Interviewer: What surface of the target does the binder cover?

Designer: A mostly helical face of a bacterial rhodanese-related sulfurtransferase, with small hydrophobic side chains flanked by charged ones, plus neighboring loops. The binder is a 65-residue minibinder that lays two helices against it. All structures and binding outcomes here are computed, not measured.

Interviewer: The target sequence is: MPNGTMSNLERLQAWYQAQCNEDWEHQFGVKISTLDNPGWKLEIDLEGTELEKAQFDELKVNYDSESDWIICQVKDRKFVGASGPLLLDKMVAAFLEWSDSIQKIQARDAVNCASAKSVKRQE

The starting binder is: NPRSKKAKAKQMMRQFLRIYEGFLEIIAEELESGELSPEEAAEYFENFEKYMEEFLEKLEEFLNQ

Predicted structure:
């Protein structure tokens, strides 16, 4: 399947696998649990990952019903999300979109470095 | 801890590969848009070796700590 057709769960699994290095996964990982609100809690450890020092703009949305809410933030080197019962996938998507944006920044830096070295030898 | 150094080195290499994948995606997009010529793209690939050298230097420094 093309990358654009992967589910968010499949993408989260790929992200998790990419962090596993025979050490990280023994101390860190991903936790998904239920809340008695009801709802979901998502915790993703960022220590030792490329996201450890990256900035995340807090996501806080309350929709038209008491069960339709989402809060995601980065605290203490963890991505922490909480949501109503039908919004787990949305929390996972928020994390993945953030991870993708940071990767794009790093990729653009590589292009700029290659462009600068090709052109900026005159500077 | 040699085991921890090996694990971190693997992580650094995997992260570098993701950067390279993103580099390729950007180059492909700019070739399709016409913002980048095929000749310029070839030069960018040649210059990417310098970016790789910088990464390898960081990896070597880590391994020698």
């Amino acid at each position: 399947m093309p990358n654009g057709t992967m589910s968010n769960l499949e993408r989260l699994q790929a992200w998790y696998q990419a962090q596993c290095n025979e050490d990280w996964e023994h101390q860190f990982g991903v936790k998904i649990s239920t809340l008695d609100n009801p709802g979901w809690k998502l915790e993703i450890d960022l220590e030792g990952t490329e996201l450890e020092k990256a900035q995340f703009d807090e996501l806080k949305v309350n929709y038209d019903s008491e069960s339709d809410w989402i809060i995601c933030q980065v605290k203490d080197r963890k991505f922490v999300g909480a949501s109503g019962p039908l919004l787990l996938d949305k929390m996972v998507a928020a994390f993945l979109e953030w991870s993708d944006s940071i990767q794009k920044i790093q990729a653009r830096d590589a292009v700029n470095c290659a462009s600068a070295k090709s052109v900026k030898r005159q500077e | 801890n040699p085991r921890s150094k090996k694990a971190k080195a693997k992580q650094m290499m995997r992260q570098f590969l993701r950067i390279y994948e993103g580099f390729l995606e950007i180059i492909a997009e700019e070739l399709e848009s016409g913002e980048l010529s095929p000749e310029e793209a070839a030069e960018y690939f040649e210059n990417f070796e310098k970016y790789m050298e910088e990464f390898l230097e960081k990896l070597e420094e880590f391994l020698n700590q």

The opening variant is G22→H + I26→Q, in the first helix. How does it fare?

Designer: It ranks worse than the starting design, with no reliable pose. Binder G22 sat lightly against target Q103 and A107, while I26 packed on target A107, R108 and V111. Histidine may crowd that space, and glutamine makes a greasy contact polar, but their effects can't be separated.

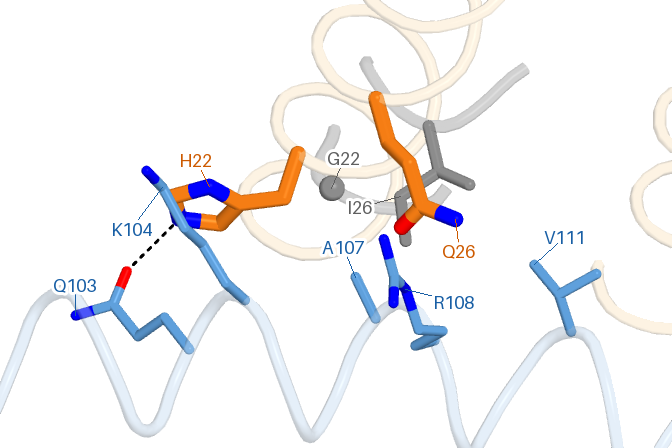
G22→H + I26→Q near target Q103, A107, R108 and V111, with old side chains gray, new ones orange and target residues blue. These views use one predicted model apiece and draw its polar contacts as dashes; a bond that most other predictions lack is treated as absent in the text.

Interviewer: What about Q15→R in that helix?

Designer: Predicted affinity is essentially unchanged. Glutamine packed on target E50; arginine keeps that contact, packs on target T49 and hydrogen-bonds to the backbone of target G48 and T49. The extra contacts bring no clear gain, so Q15 stays.

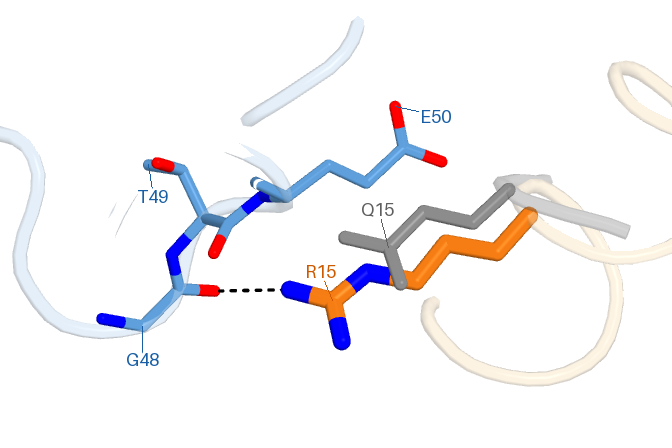
Q15→R beside target G48, T49 and E50.

Interviewer: And R14→F + R18→N + F23→W?

Designer: That is computed to be unfavorable, and its placement is uncertain. Binder R14 hydrogen-bonded to the backbone of target C20, R18 formed a salt bridge with target E50, and F23 packed on target A110 and V111. Lost polar contacts or a bulkier ring could each be responsible.

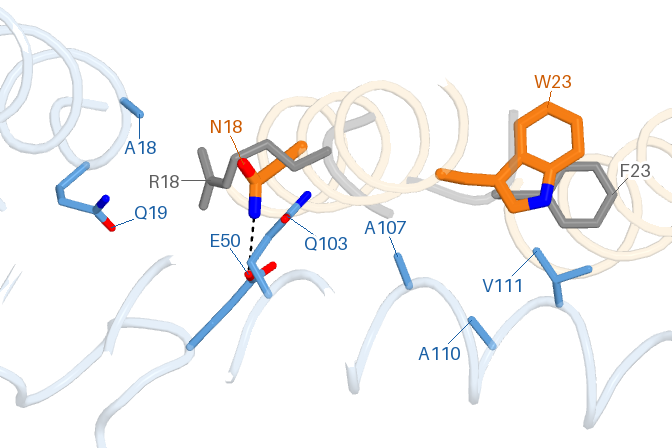
F23→W and R18→N near target E50, Q103, A110 and V111.

Interviewer: How does R14→K + I19→L do?

Designer: Predicted affinity increases, and this becomes the parent sequence, the one that further variants build on and are compared with. Lysine keeps the hydrogen bond to the backbone of target C20 and adds one to that of target A18. Leucine packs on target Q106, which isoleucine only grazed, and binder Q11 gains a hydrogen bond to target Q19. Either conservative substitution could be improving the fit.

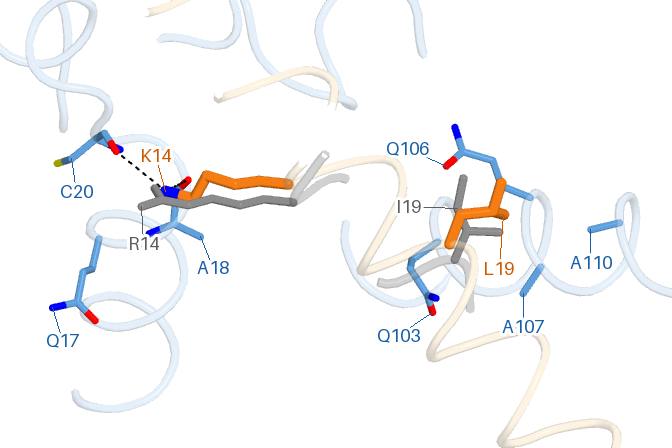
R14→K + I19→L with target A18, C20 and Q106.

Interviewer: Next is K10→P + E30→F, toward opposite ends of the first helix.

Designer: It ranks far worse, with no dependable pose. Binder K10 only brushed target N21, but proline tends to disrupt a helix. Phenylalanine, meanwhile, cannot replace the salt bridge from E30 to target R108. Both are plausible causes.

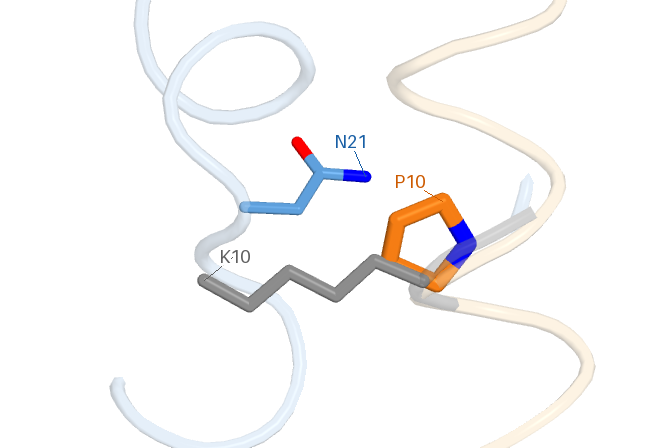
K10→P near target N21.

Interviewer: What happens with Y44→D in the second helix?

Designer: Predicted affinity decreases. Tyrosine packed on target V111, A114 and S115 and hydrogen-bonded to that serine; the shorter aspartate retains only V111. Contacts shift elsewhere too, with binder F23 leaving target A110. In this setting, nothing seems to compensate for the lost ring.

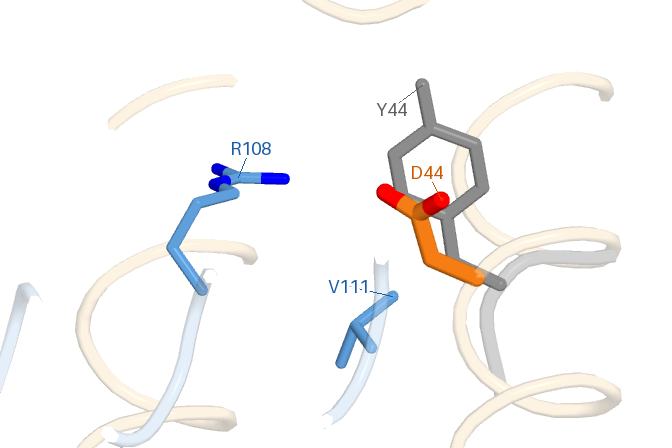
Y44→D near target R108 and V111, with the old binder laid onto the new pose.

Interviewer: And R3→K, at the start of the first helix?

Designer: It ranks about the same. Neither side chain holds a lasting contact with the target, and the charge is conserved. The parent sequence keeps R3.

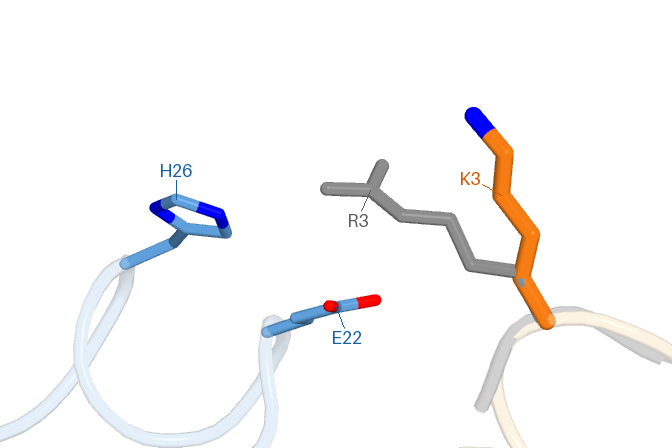
R3→K with target E22 and H26.

Interviewer: What does L19→I + F23→E do?

Designer: It is computed to be strongly unfavorable, and no trustworthy pose emerges. Binder L19 packed on target Q106, and F23 on target A110 and V111. The starting design accommodated I19, so I suspect the glutamate, which would put a charge against a hydrophobic patch.

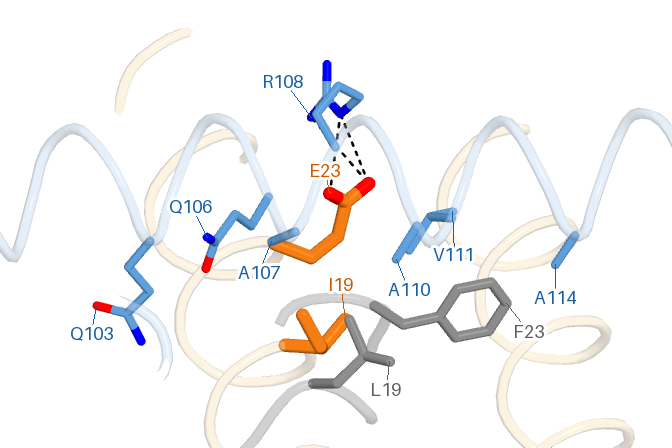
L19→I + F23→E near target Q106, A110 and V111.

Interviewer: How about R18→I + I26→F + E43→W?

Designer: Predicted affinity decreases sharply, and the pose is unresolved. Isoleucine cannot form R18's salt bridge with target E50, phenylalanine adds bulk where I26 met target A107, R108 and V111, and tryptophan replaces a glutamate that hydrogen-bonded to target S118. No single substitution can be blamed.

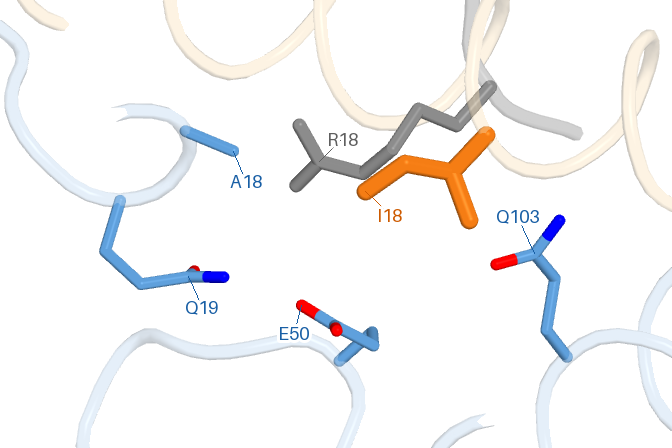
R18→I near target A18, Q19, E50 and Q103.

Interviewer: And R18→Y + I26→P + E30→L?

Designer: This ranks far worse, also without a credible pose. It removes the charges that paired with target E50 and R108, and puts proline into the first helix where it lay on the target. Any of these could upset the interface.

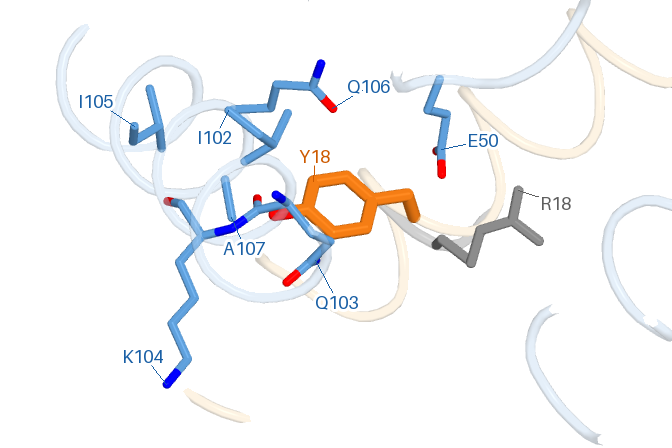
R18→Y near target E50 and Q103, with the variant laid onto the earlier design's pose.

Interviewer: What about F45→H in the second helix?

Designer: Predicted affinity increases greatly, and H45 joins the parent sequence. Neither residue steadily touches the target. Elsewhere, binder Y44 gains packing on target S118 and N47 a hydrogen bond to target R121, though K50 nears that like-charged arginine and Y51 leaves target C113. The helix may settle differently, but the contacts don't explain so large a gain.

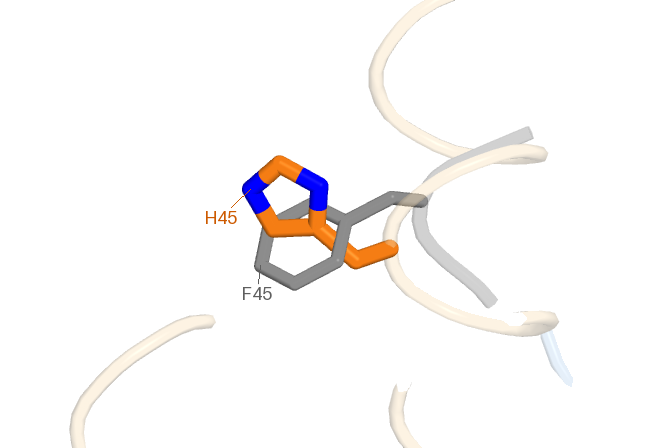
F45→H, with no target residue close enough to be drawn.

Interviewer: Now G22→A + I26→L + Y44→D, spanning both helices.

Designer: The variant ranks better, and all three are carried forward. Alanine, a better helix former than glycine, packs on target Q103. Leucine packs on target K104 and R108, leaving A107 and V111. Aspartate gives up tyrosine's broad contact but still touches target V111 and now forms a salt bridge with target R108. Binder R18 also moves its hydrogen bond from target Q103 to the backbone of target A18.

Y44→D alone was unfavorable in an earlier parent sequence, where that bridge was absent. Its value probably depends on the surrounding residues, and it cannot take the credit by itself.

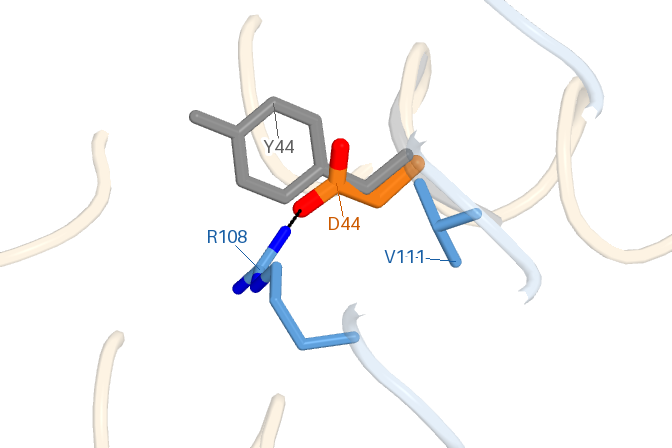
Y44→D with target R108 and V111, the old binder laid onto the new pose.

Interviewer: How does Q15→R fare in this parent sequence?

Designer: The ranking hardly moves. Glutamine already hydrogen-bonds to the backbone of target G48. Arginine adds a bond to that of target T49 and packs there instead of on target E50. Either long polar side chain seems to suit this loop, and Q15 remains.

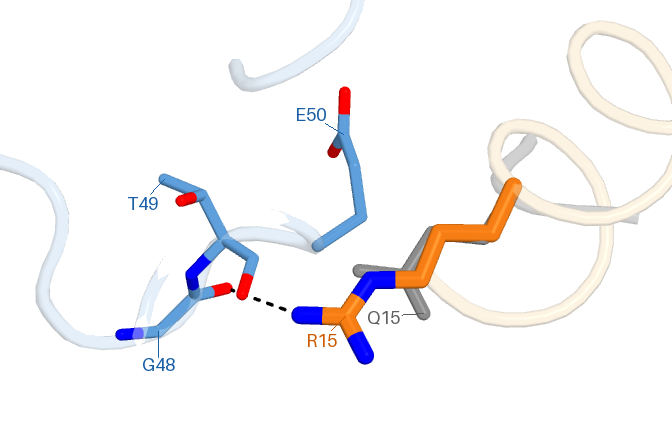
Q15→R alongside target G48, T49 and E50.

Interviewer: And E49→G in the second helix?

Designer: It is computed to be roughly neutral and isn't kept. Neither residue makes steady contact with the target, and any cost of glycine to the helix doesn't show.

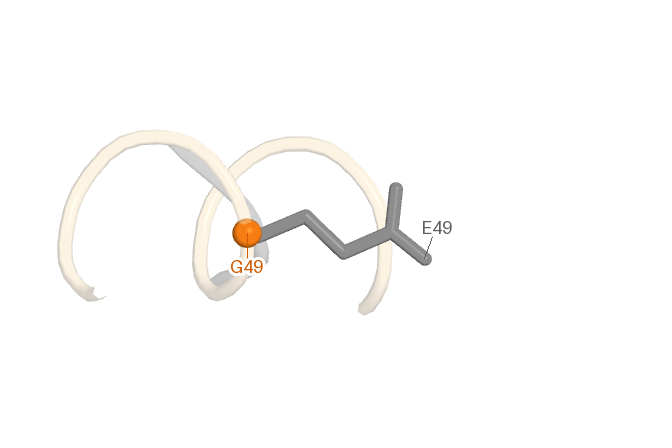
E49→G, with no target residue near enough to be drawn.

Interviewer: What comes of K6→M + Q11→K + D44→W?

Designer: Predicted affinity decreases. Methionine loses K6's faint contact with target E22. Lysine at 11 trades a backbone hydrogen bond with target G48 for one with target Q19, and packs on target N21. Tryptophan keeps target V111 but forfeits the salt bridge to target R108. That loss may matter, though this variant doesn't isolate it.

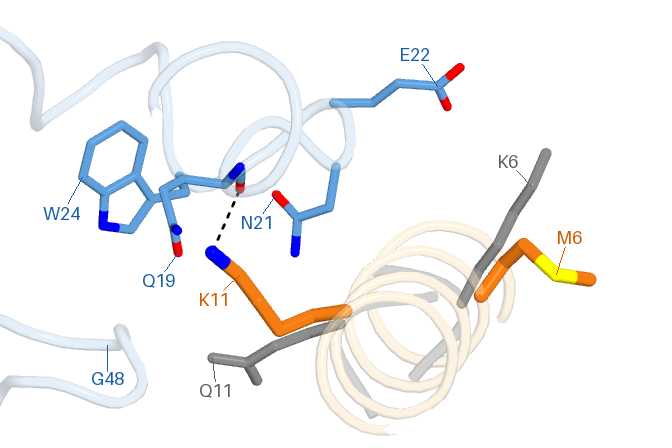
Q11→K and K6→M near target Q19, N21, E22 and G48.

Interviewer: And E25→K + F48→L, one in each helix?

Designer: That pair ranks far worse. Binder E25 only skimmed target K104, and lysine, now of like charge, makes no stable contact. Binder F48 packed on target V111, which leucine scarcely reaches. Farther off, A7 and K10 lose target N21, and Q11 loses target G48. Repulsion or looser packing may be shifting the whole binder.

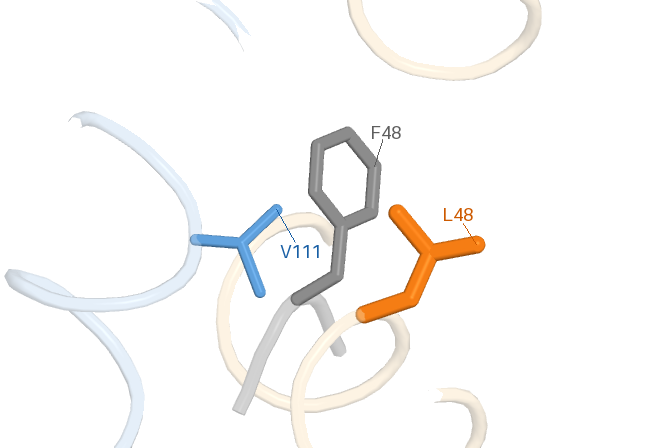
F48→L beside target V111.

Interviewer: How does A7→G + R18→I + F23→L come out?

Designer: It is computed to be highly unfavorable. Glycine loses A7's backbone hydrogen bond to target N21. Isoleucine packs on target Q103 but lacks R18's salt bridge to target E50 and its bond to target A18. Leucine keeps F23's contact with target V111 and adds A107. Binder K10, K14 and Q15 also lose loop contacts, which suggests weaker anchoring at that end.

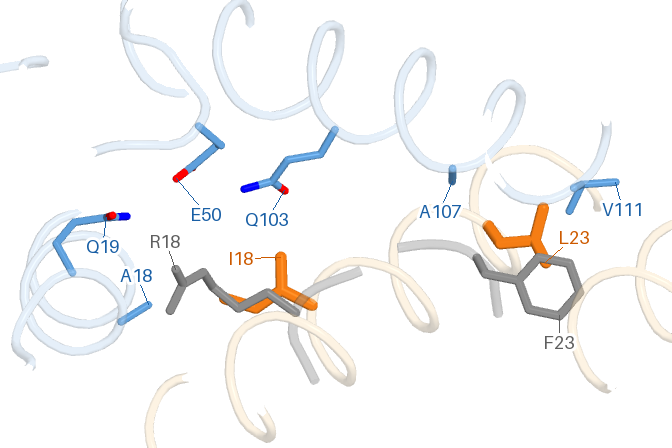
R18→I and F23→L near target A18, E50, Q103, A107 and V111.

Interviewer: And F23→L + E54→R?

Designer: Predicted affinity holds about level, so the parent sequence stands. Leucine again packs on target A107 and V111. Arginine abandons E54's salt bridge with target K117, and binder Q15 loses its bond to target G48. Unless the effects cancel, leucine is tolerated at 23, which points to A7→G or R18→I in the previous variant.

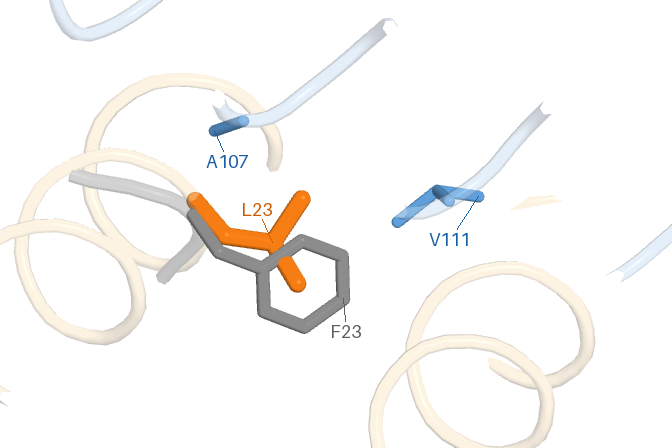
F23→L beside target A107 and V111.

Interviewer: Which design is best overall?

Designer: The one carrying R14→K + I19→L + G22→A + I26→L + Y44→D + F45→H. It ranks far better than the start, with a confidently predicted interface.

Its sequence is: NPRSKKAKAKQMMKQFLRLYEAFLELIAEELESGELSPEEAAEDHENFEKYMEEFLEKLEEFLNQ

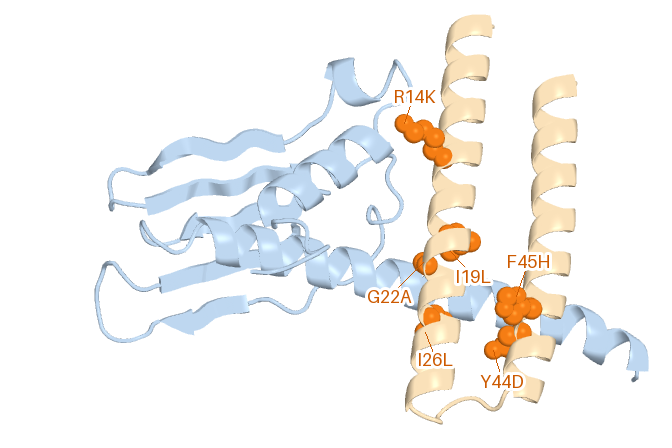
The whole final complex, with the target pale blue, the binder pale orange and side chains that differ from the start as orange spheres.

Interviewer: So what does this target want from a binder?

Designer: The predictions favor a nonpolar center with complementary charges around it. On the binder, that means leucines at 19 and 26, a small alanine at 22, phenylalanine or perhaps leucine at 23, and aromatic F48 and Y51, together covering the target helix from Q103 to V111.

Acidic binder residues E29, E30 and D44 meet target K104 and R108, although aspartate at 44 is favored only in combination. At the loop end, binder R18 pairs with target E50 and K10 with target E22, while A7, Q11, K14 and Q15 supply hydrogen bonds. Histidine is favored over phenylalanine at 45, despite making no steady contact.

The predictions argue against prolines in the first helix, charge at 23, replacing R18 or E30 with uncharged residues, and pairing a lysine at 25 with a smaller side chain at 48. Those warnings all come from combined substitutions, so each is an inference.